User: An arginine stands on a loop of the target, penicillin-binding protein activator LpoB, just before a helix begins. In the starting model, a nanobody rests against it.

The target sequence is: MNRFRPLGFVLSLMLMPFLWVSCRSPEPPRSGYVPAEEEGAMTIALDDHDYDLAVAGITRELFTRGLPKDYTVVLGPVDTRESPYDVRVRQIQKSLQVALNKEGTLHFMTAVDAMAGNSAVEEIYKLIQFNWMNSNPIDVEDMQTFGRLLRVNGILFGRVSSLERELPGRMREITYRFVWELSNTDTGLLEISHEEKIRKNVRVR

The starting nanobody is: EVQLVESGGGLVQAGGSLRLSCVASGIDISGDELAWYRQPPGNERDWVATISGVFTDYADSVKGRFTVSRDNAKNTLYLQMNSLEPEDTATYYCWDERSFIWGQGTLVTVSS

Structure prediction before any mutation:
Amino acid sequence: MNRFRPLGFVLSLMLMPFLWVSCRSPEPPRSGYVPAEEEGAMTIALDDHDYDLAVAGITRELFTRGLPKDYTVVLGPVDTRESPYDVRVRQIQKSLQVALNKEGTLHFMTAVDAMAGNSAVEEIYKLIQFNWMNSNPIDVEDMQTFGRLLRVNGILFGRVSSLERELPGRMREITYRFVWELSNTDTGLLEISHEEKIRKNVRVR
Amino acid sequence: EVQLVESGGGLVQAGGSLRLSCVASGIDISGDELAWYRQPPGNERDWVATISGVFTDYADSVKGRFTVSRDNAKNTLYLQMNSLEPEDTATYYCWDERSFIWGQGTLVTVSS
């Protein structure tokens, strides 16, 4: 699994304008983030509030879908390789934990916490993770085995990408796109798909 | 042949310090989200600390006592553990979020 990190991010304060200008593509329409309120324009990093926004839509979908009572969701793989900027999966886990436990109608856990110390869970998770990360079909039998071992009803998958756009006034806009997919562990079918966009604006020097 | 190998565990008296290392081979972990977990005897594996880019975060039970860091040139993740307490006794594991790989663990025993 390769993390995509453009050289421009490491050199953001000095060299990013050249890489940024030469490699940018158009972004899709913005979908609900508010810009940085202060000198946050000096950072392109997602902050804690951004992660809460990134999971808000999918948690709303989960609560409104009419899932069975006591439905248990495990956070599965989150593929961040298409974001050249840091995406903190641990913070995603925290934001989901808070949001999904709020109403008490759903149960939430993370696969990394659940599989620790259990080799059978680790083995099946590696198969699921490998196929998800490579955009391969996941065998329904593997989903069913995973669901039985963890006693979970759904796996929530995530994929994060980002695009940059140059704006007037030496500003850059970075759009982080979060794609969420809930698959049923018994049927292997995709039940929910949701996209959330988070925009950050930063002044280029 | 991709692996993470922890070292630096051992027996230490309460109040003491240890530094754990996690060396990666077969992959480059620079820039990855990396974490330390620990498994106390007879208990589940608990999150301890995470480092990602410039961000670090810690479990409440270790804040102020433990420091996570990395040396990308050595492809190594560190955990500096100070003011150790008996409840810190556990096997400590490193974790690479990008590759979903655990290390083998290193045992830390803190005696009163």

How should I read the structures and outcomes?

Model: All of them are computed, so a change in binding is always a prediction and never a measurement. Numbering runs sequentially along each chain, with no antibody scheme. That arginine is the target's Arg88, flanked by the binder's CDR1 and CDR2. Each round edits the best design so far.

User: The first round is Phe100→Gln. This CDR3 phenylalanine lies against the target's helical Tyr125 and Gln129. How does predicted affinity change?

Model: Predicted affinity falls sharply, and no reliable pose emerges. This design probably depends on the ring's broad nonpolar surface, which a flexible amide lacks.

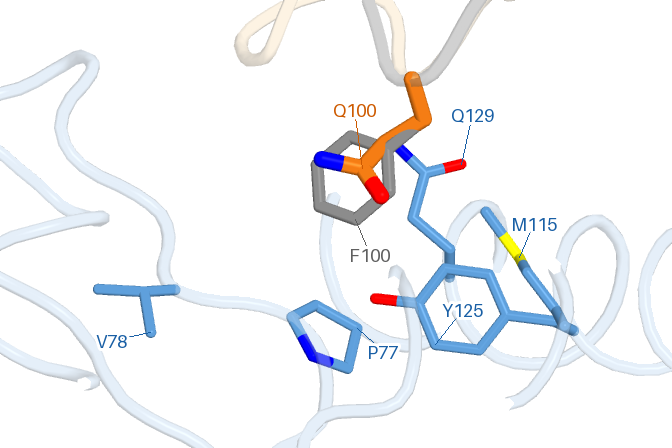
Phe100→Gln near the target's Tyr125 and Gln129, with the variant laid onto the earlier pose, the old side chain gray, the new one orange and target residues blue. Throughout, dashed lines are the polar contacts of just the one model drawn; only those that persist from model to model count as bonds in the text.

User: Next is Glu97→Phe in CDR3, where the glutamate touches the target's Val89. What is the predicted effect?

Model: Predicted affinity increases, and the edit is kept. Phe97 covers both Val89 and the target's Arg90. The binder shifts, so its framework Tyr37 hydrogen-bonds to Asp113, its Arg45 pairs with Glu122 and its Glu44 meets Ala116, while its Phe100 leaves Tyr125. A ring plausibly suits the valine better than a charge does, though the repositioning may contribute too.

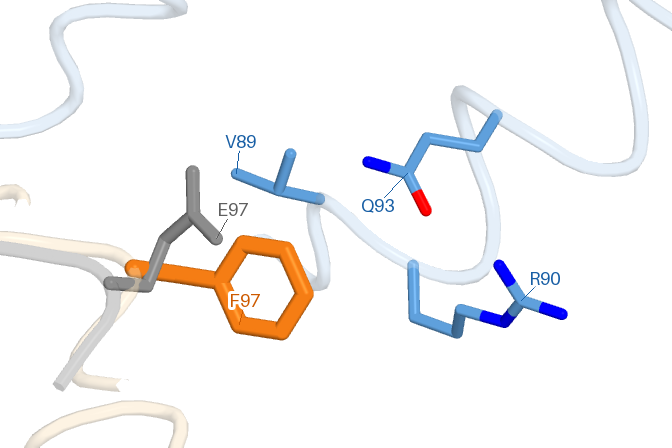
Glu97→Phe beside the target's Val89, Arg90 and Gln93.

User: Consider Ile29→Tyr/Thr50→Trp/Phe97→Tyr/Phe100→Gln. Ile29 in CDR1 has no stable contact, Thr50 in CDR2 touches the target's Arg90, and Phe97 covers Val89 and Arg90. Phe100 now sits against the target's Pro77, Val78, Gln129 and Met133. True or false: predicted binding stays about equal?

Model: False; the variant is predicted to bind far worse and has no dependable pose. Losing Phe100 is a suspect, given the first round, but these edits cannot be separated.

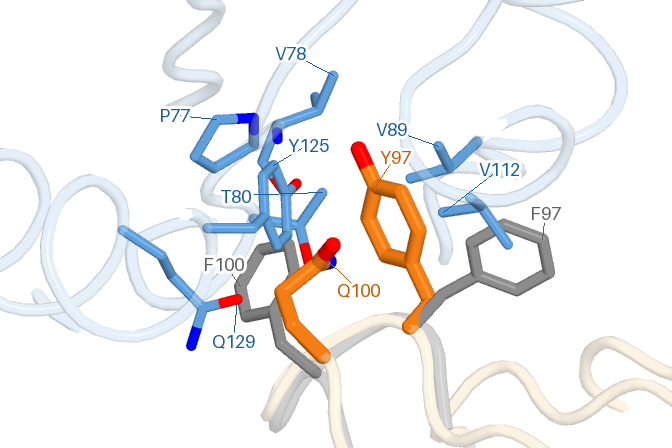
Phe97→Tyr/Phe100→Gln laid onto the earlier pose, near the target's Pro77, Val78, Val89 and Gln129.

User: Take Phe100→Gln alone, removing the ring from that same patch between loop and helix. What happens to predicted affinity?

Model: It drops steeply, again without a convincing pose. This edit is enough for a large loss even with Phe97 present, probably because the proline, valine and methionine favor a nonpolar neighbor.

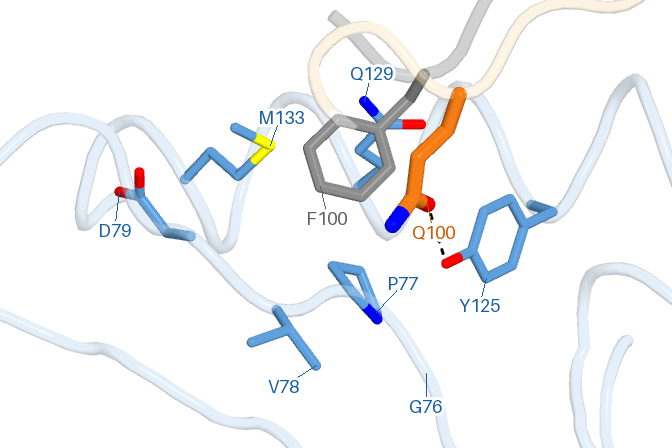
Phe100→Gln among the target's Pro77, Val78, Gln129 and Met133.

User: Evaluate Gly31→Arg/Asp32→His/Phe97→Glu/Ser99→Ala. In CDR1, Gly31 grazes the target's Asp86 and Asp32 has no lasting contact. In CDR3, Phe97 covers Val89 and Arg90, and Ser99 brushes Gln129.

Model: There is no discernible effect on predicted affinity, so the Phe97 design stays. In a shifted pose, Arg31 hydrogen-bonds to the backbone of the target's Pro84, Glu97 touches only Val89, and His32 and Ala99 make no stable contact. The new bond might offset the lost ring, but nothing isolates it.

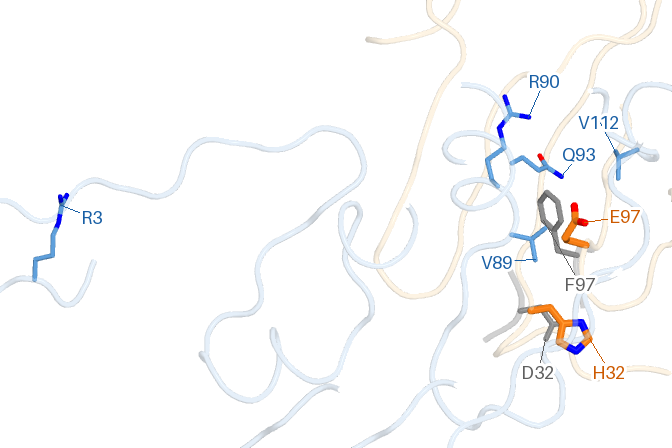
Phe97→Glu/Asp32→His with the target's Val89, Arg90 and Gln93.

User: Now Arg98→Asn. This CDR3 arginine leans on the target's loop residue Arg81. Is it true that both designs are predicted to bind about equally?

Model: False; the variant is predicted to bind worse. Asn98 hydrogen-bonds to the target's Thr80 but gives up Arg81. That bond apparently does not repay the lost packing.

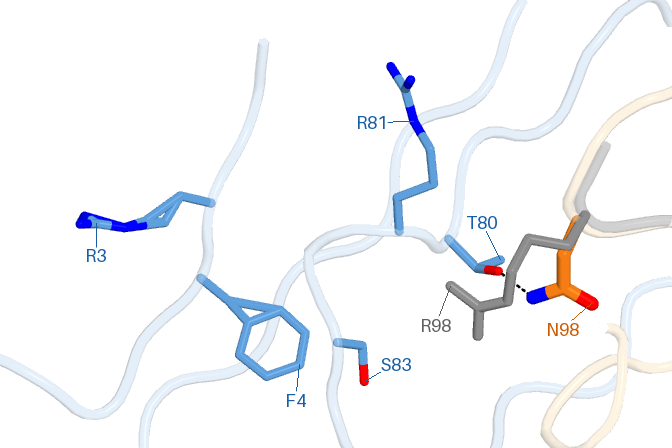
Arg98→Asn near the target's Thr80 and Arg81.

User: Arg98→Gln puts a longer amide in place of the arginine touching Arg81. Describe the predicted change.

Model: Predicted affinity falls. Gln98 also bonds to Thr80, and the binder moves, regaining contact with the target's Met115 and Tyr125 while its Glu44 leaves Ala116. Neither amide helps, which suggests that a polar link to Thr80 is worth little here.

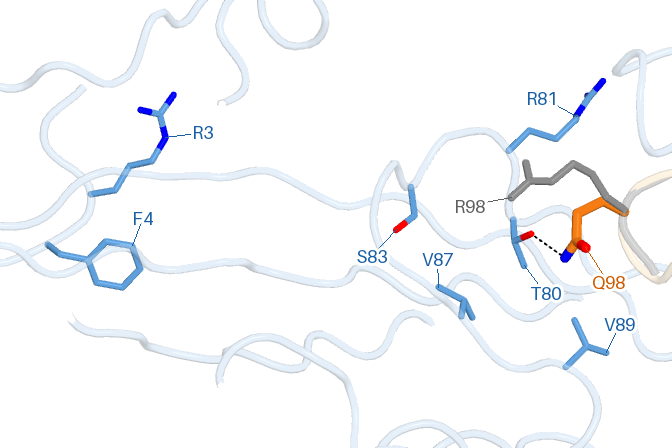
Arg98→Gln near the target's Thr80, Arg81 and Ser83.

User: What is the expected effect of Gly31→Asn/Gly53→Ser/Phe55→Glu/Arg98→Thr? Gly31 skims the target's Asp86, and Gly53 in CDR2 skims Ser31 and Asp86. Phe55, also in CDR2, rests on Arg88, and Arg98 on Arg81.

Model: Predicted affinity decreases greatly. Ser53 hydrogen-bonds to Asp86 and Glu55 forms a salt bridge with Arg88, while Asn31 finds no partner and Thr98 only grazes Thr80 and Met133. The pose shifts and loses the framework links to the target's Asp113, Ala116 and Glu122. Attractive local bonds may be costing the wider fit.

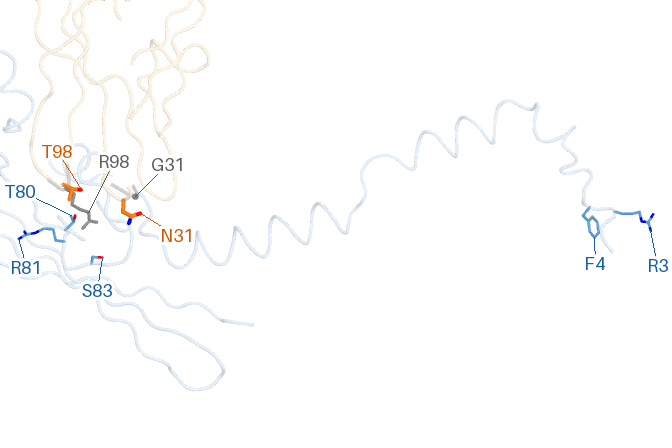
Arg98→Thr/Gly31→Asn with the target's Thr80, Arg81 and Ser83.

User: Next comes Gly26→Tyr/Ile27→Trp/Phe55→Leu/Arg98→Phe. The first two, in CDR1, make no regular contact; Phe55 touches Arg88 and Arg98 touches Arg81. My claim is that predicted binding is about equal.

Model: False; the variant is predicted to bind much worse, with no trustworthy pose. Bulky rings could distort the binder's loops, but there are no contacts from which to identify a cause.

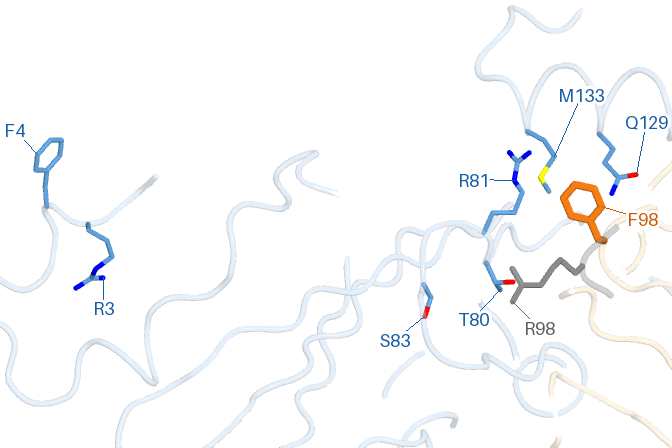
Arg98→Phe, one of this round's edits, near the target's Thr80, Arg81 and Met133.

User: Phe100→Ser shrinks the residue lying against the target's Pro77, Val78, Gln129 and Met133. Where does predicted affinity go?

Model: It falls, though less than with glutamine. Ser100 touches Tyr125 and hydrogen-bonds to Gln129, and the binder slides, losing its framework links to Asp113, Ala116 and Glu122. Both polar replacements suggest that this pose relies on the ring.

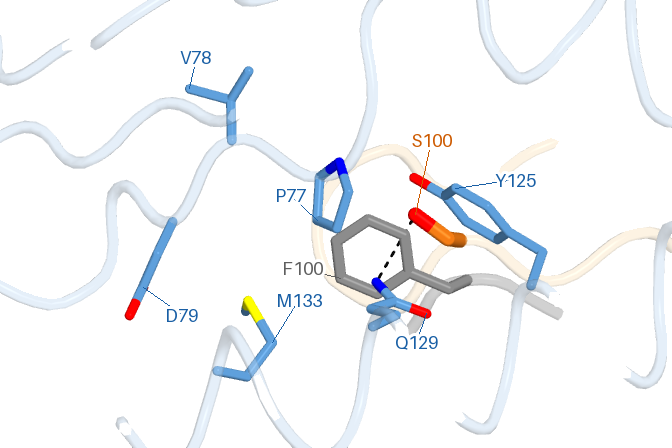
Phe100→Ser among the target's Pro77, Val78, Tyr125 and Gln129.

User: Evaluate Ile27→Asp/Ser30→Gln/Trp95→Leu/Phe97→Leu. The two CDR1 residues have no persistent contacts. Trp95 in CDR3 rests on the target's Val112, and Phe97 on Val89 and Arg90.

Model: Predicted affinity decreases markedly. Asp27 and Gln30 stay unengaged, Leu95 keeps Val112, and Leu97 merely brushes that valine. The binder's Phe100 moves from Pro77 and Met133 to Val112 and Tyr125. The smaller side chains may fail to hold CDR3 in place, though the CDR1 edits could also matter.

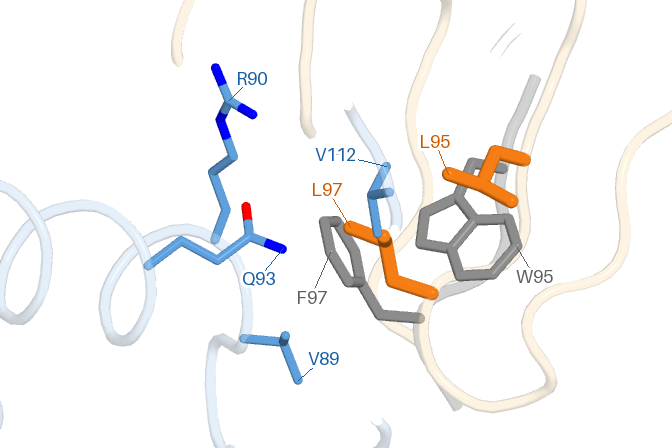
Phe97→Leu/Trp95→Leu beside the target's Val89, Arg90 and Val112.

User: Glu33→Asp shortens a CDR1 side chain that touches the target's Arg88 and Val89 and hydrogen-bonds to the backbone of Val89 and Arg90. True or false: the two designs have similar predicted affinity?

Model: False; the variant is predicted to bind far worse, and its placement is uncertain. Backbone NH groups at the start of a helix welcome a carboxylate. Aspartate has the same charge but is one carbon shorter, so it probably cannot reach them.

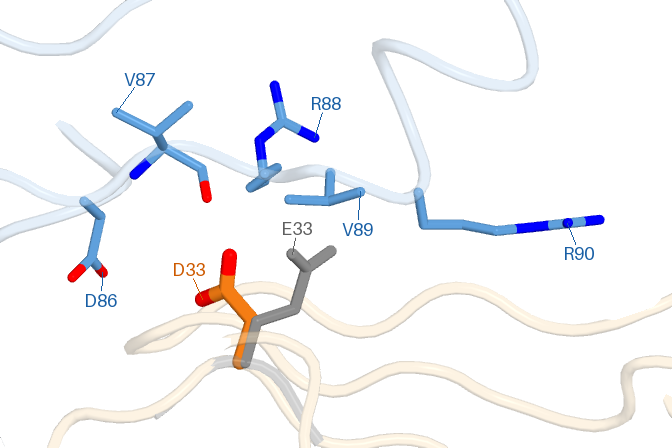
Glu33→Asp laid onto the earlier pose, by the target's Arg88, Val89 and Arg90.

User: Now Phe55→Ser/Trp95→Phe/Phe97→Glu/Phe100→Gln. Phe55 rests on the target's Arg88, Trp95 on Val112, Phe97 on Val89 and Arg90, and Phe100 on the patch around Pro77 and Met133. Describe the change in predicted affinity.

Model: Predicted affinity rises, and this becomes the best design so far. Ser55 hydrogen-bonds to Arg88, Phe95 keeps Val112, Glu97 touches Val89 and Arg90, and Gln100 settles against Ala111 and Tyr125. In the new pose, the binder's Ser52 and Asp57 also engage Arg88, and its Val2 backbone bonds to Lys126, although the Tyr37 bond to Asp113 goes. No single edit can take the credit. Glutamine at 100, so costly earlier, is probably tolerated because it now has different neighbors.

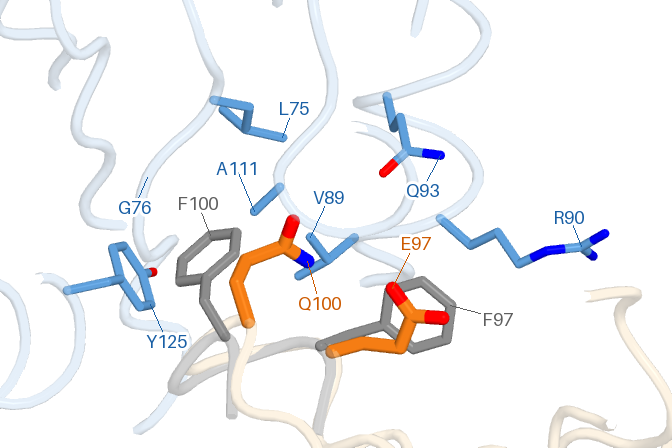
Phe100→Gln/Phe97→Glu with the old binder laid onto the new pose, near the target's Val89, Arg90, Ala111 and Tyr125.

User: Ser52→Asp changes a CDR2 serine that lies against the target's Arg88 and hydrogen-bonds to both it and Asp86. What is the predicted effect?

Model: Predicted affinity decreases severely, leaving no credible pose. Aspartate might pair with Arg88, but it would also bring negative charge beside Asp86, and that repulsion is the likely problem.

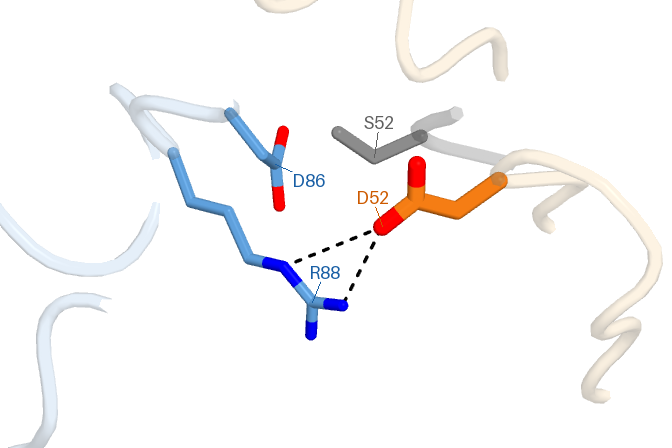
Ser52→Asp beside the target's Asp86 and Arg88.

User: Consider Arg98→Val. In this pose, Arg98 makes a backbone-to-backbone hydrogen bond with the target's Val78 and touches Asp79, Met133 and the like-charged Arg81. Is it true that predicted binding stays about equal?

Model: False; the variant is predicted to bind better, and it is carried forward. Val98 keeps the backbone bond, while the binder's Asp32 gains a salt bridge with Arg81 and its Asp28 backbone bonds to the same residue. Removing the positive charge probably frees Arg81 for these partners, and valine suits an extended backbone. The amides also removed that charge yet lost ground, so the benefit seems to depend on this pose, on valine's shape, or both.

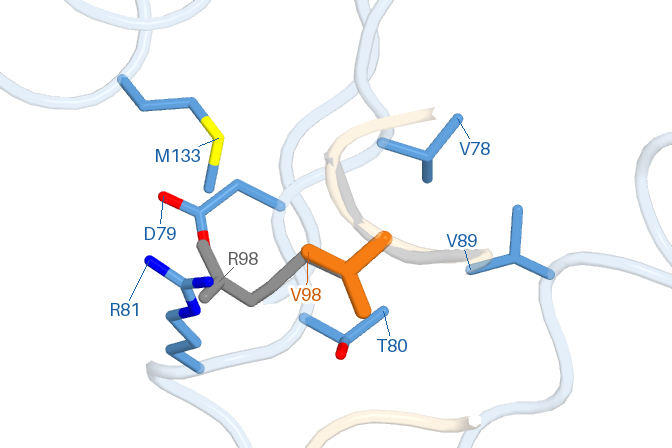
Arg98→Val alongside the target's Val78, Asp79, Arg81 and Met133.

User: Glu97→Phe comes up again, with the glutamate now touching the target's Val89 and Arg90. How does predicted affinity respond?

Model: It holds steady, so Glu97 stays. Phe97 keeps both contacts and adds the target's Gln93. Glutamate already reaches Arg90 in this pose, which may leave the ring less to add than before.

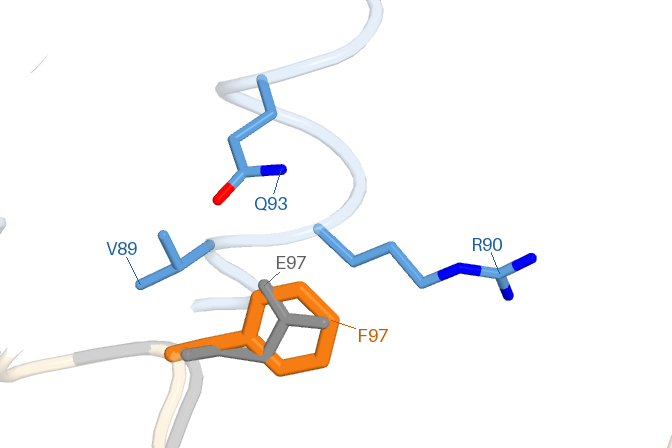
Glu97→Phe against the target's Val89, Arg90 and Gln93.

User: Evaluate Ser52→Tyr, replacing the serine that hydrogen-bonds to the target's Asp86 and Arg88.

Model: There is no discernible effect on predicted affinity, and Ser52 remains. Tyr52 lies against both residues without the hydrogen bonds, so packing apparently compensates. Room for so large a side chain supports charge as the trouble with aspartate.

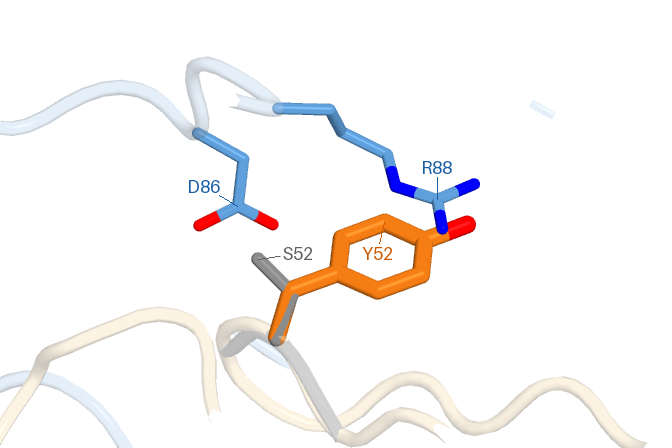
Ser52→Tyr with the old binder laid onto the new pose, by the target's Asp86 and Arg88.

User: Ser55→Phe restores the starting residue where serine hydrogen-bonds to the target's Arg88. True or false: predicted binding is about the same?

Model: False; the variant is predicted to bind far worse, and no clear pose is found. Phenylalanine fitted the earlier arrangement, but here it removes a hydrogen bond and probably crowds the polar groups around Arg88.

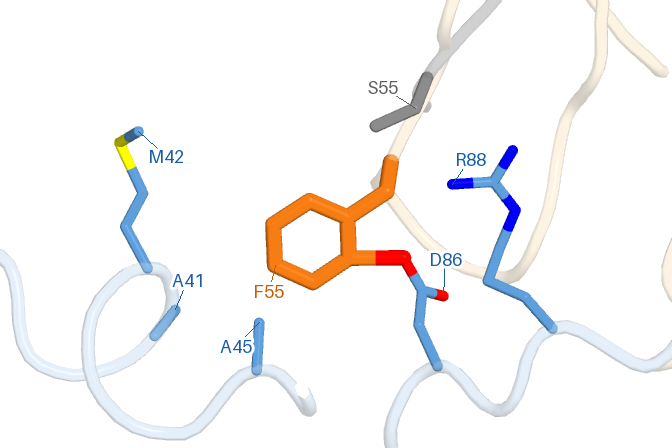
Ser55→Phe near the target's Ala45, Asp86 and Arg88.

User: Which design is best overall?

Model: The one carrying Phe55→Ser/Trp95→Phe/Arg98→Val/Phe100→Gln, with position 97 back at its original glutamate. It is predicted to bind far better than the start, and its modelled interface is confident.

Its sequence is: EVQLVESGGGLVQAGGSLRLSCVASGIDISGDELAWYRQPPGNERDWVATISGVSTDYADSVKGRFTVSRDNAKNTLYLQMNSLEPEDTATYYCFDEVSQIWGQGTLVTVSS

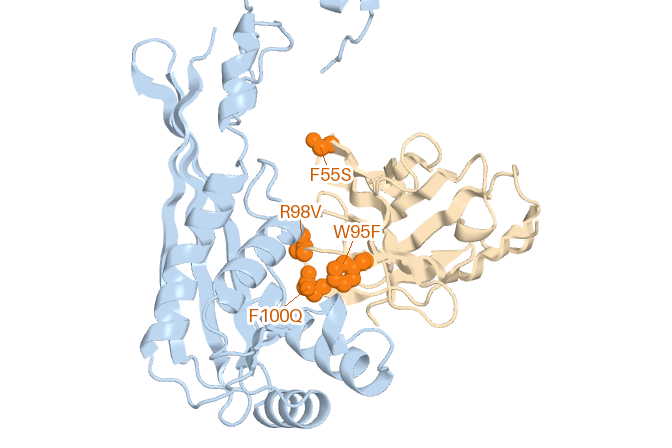
The final complex, with the target pale blue, the binder pale orange and side chains that differ from the start as orange spheres.

User: What does this target want from a binder?

Model: The predictions favor a glutamate at binder position 33, long enough to reach the backbone of the target's Val89 and Arg90. Around the target's Arg88, they favor a small hydrogen-bonding serine at 55 and a neutral residue at 52, either serine or tyrosine. At 98 they favor valine, whose backbone pairs with Val78 while the target's Arg81 is left to the binder's Asp32 and Asp96.

The binder's Tyr37, Phe95 and Trp102 supply aromatic cover for the target's Ala111, Val112 and Ala116, while Gln100 and Ile101 lie against the helix bearing Tyr125. Position 97 accepts glutamate or phenylalanine.

In the final pose, the predictions argue against a negative charge at 52, a phenyl ring at 55 and arginine at 98; in the earlier pose, against shortening Glu33 or making 100 polar on its own. Position 100 depends on its surroundings, favoring phenylalanine against the target's Pro77 and Met133 but accommodating glutamine beside Ala111 and Tyr125.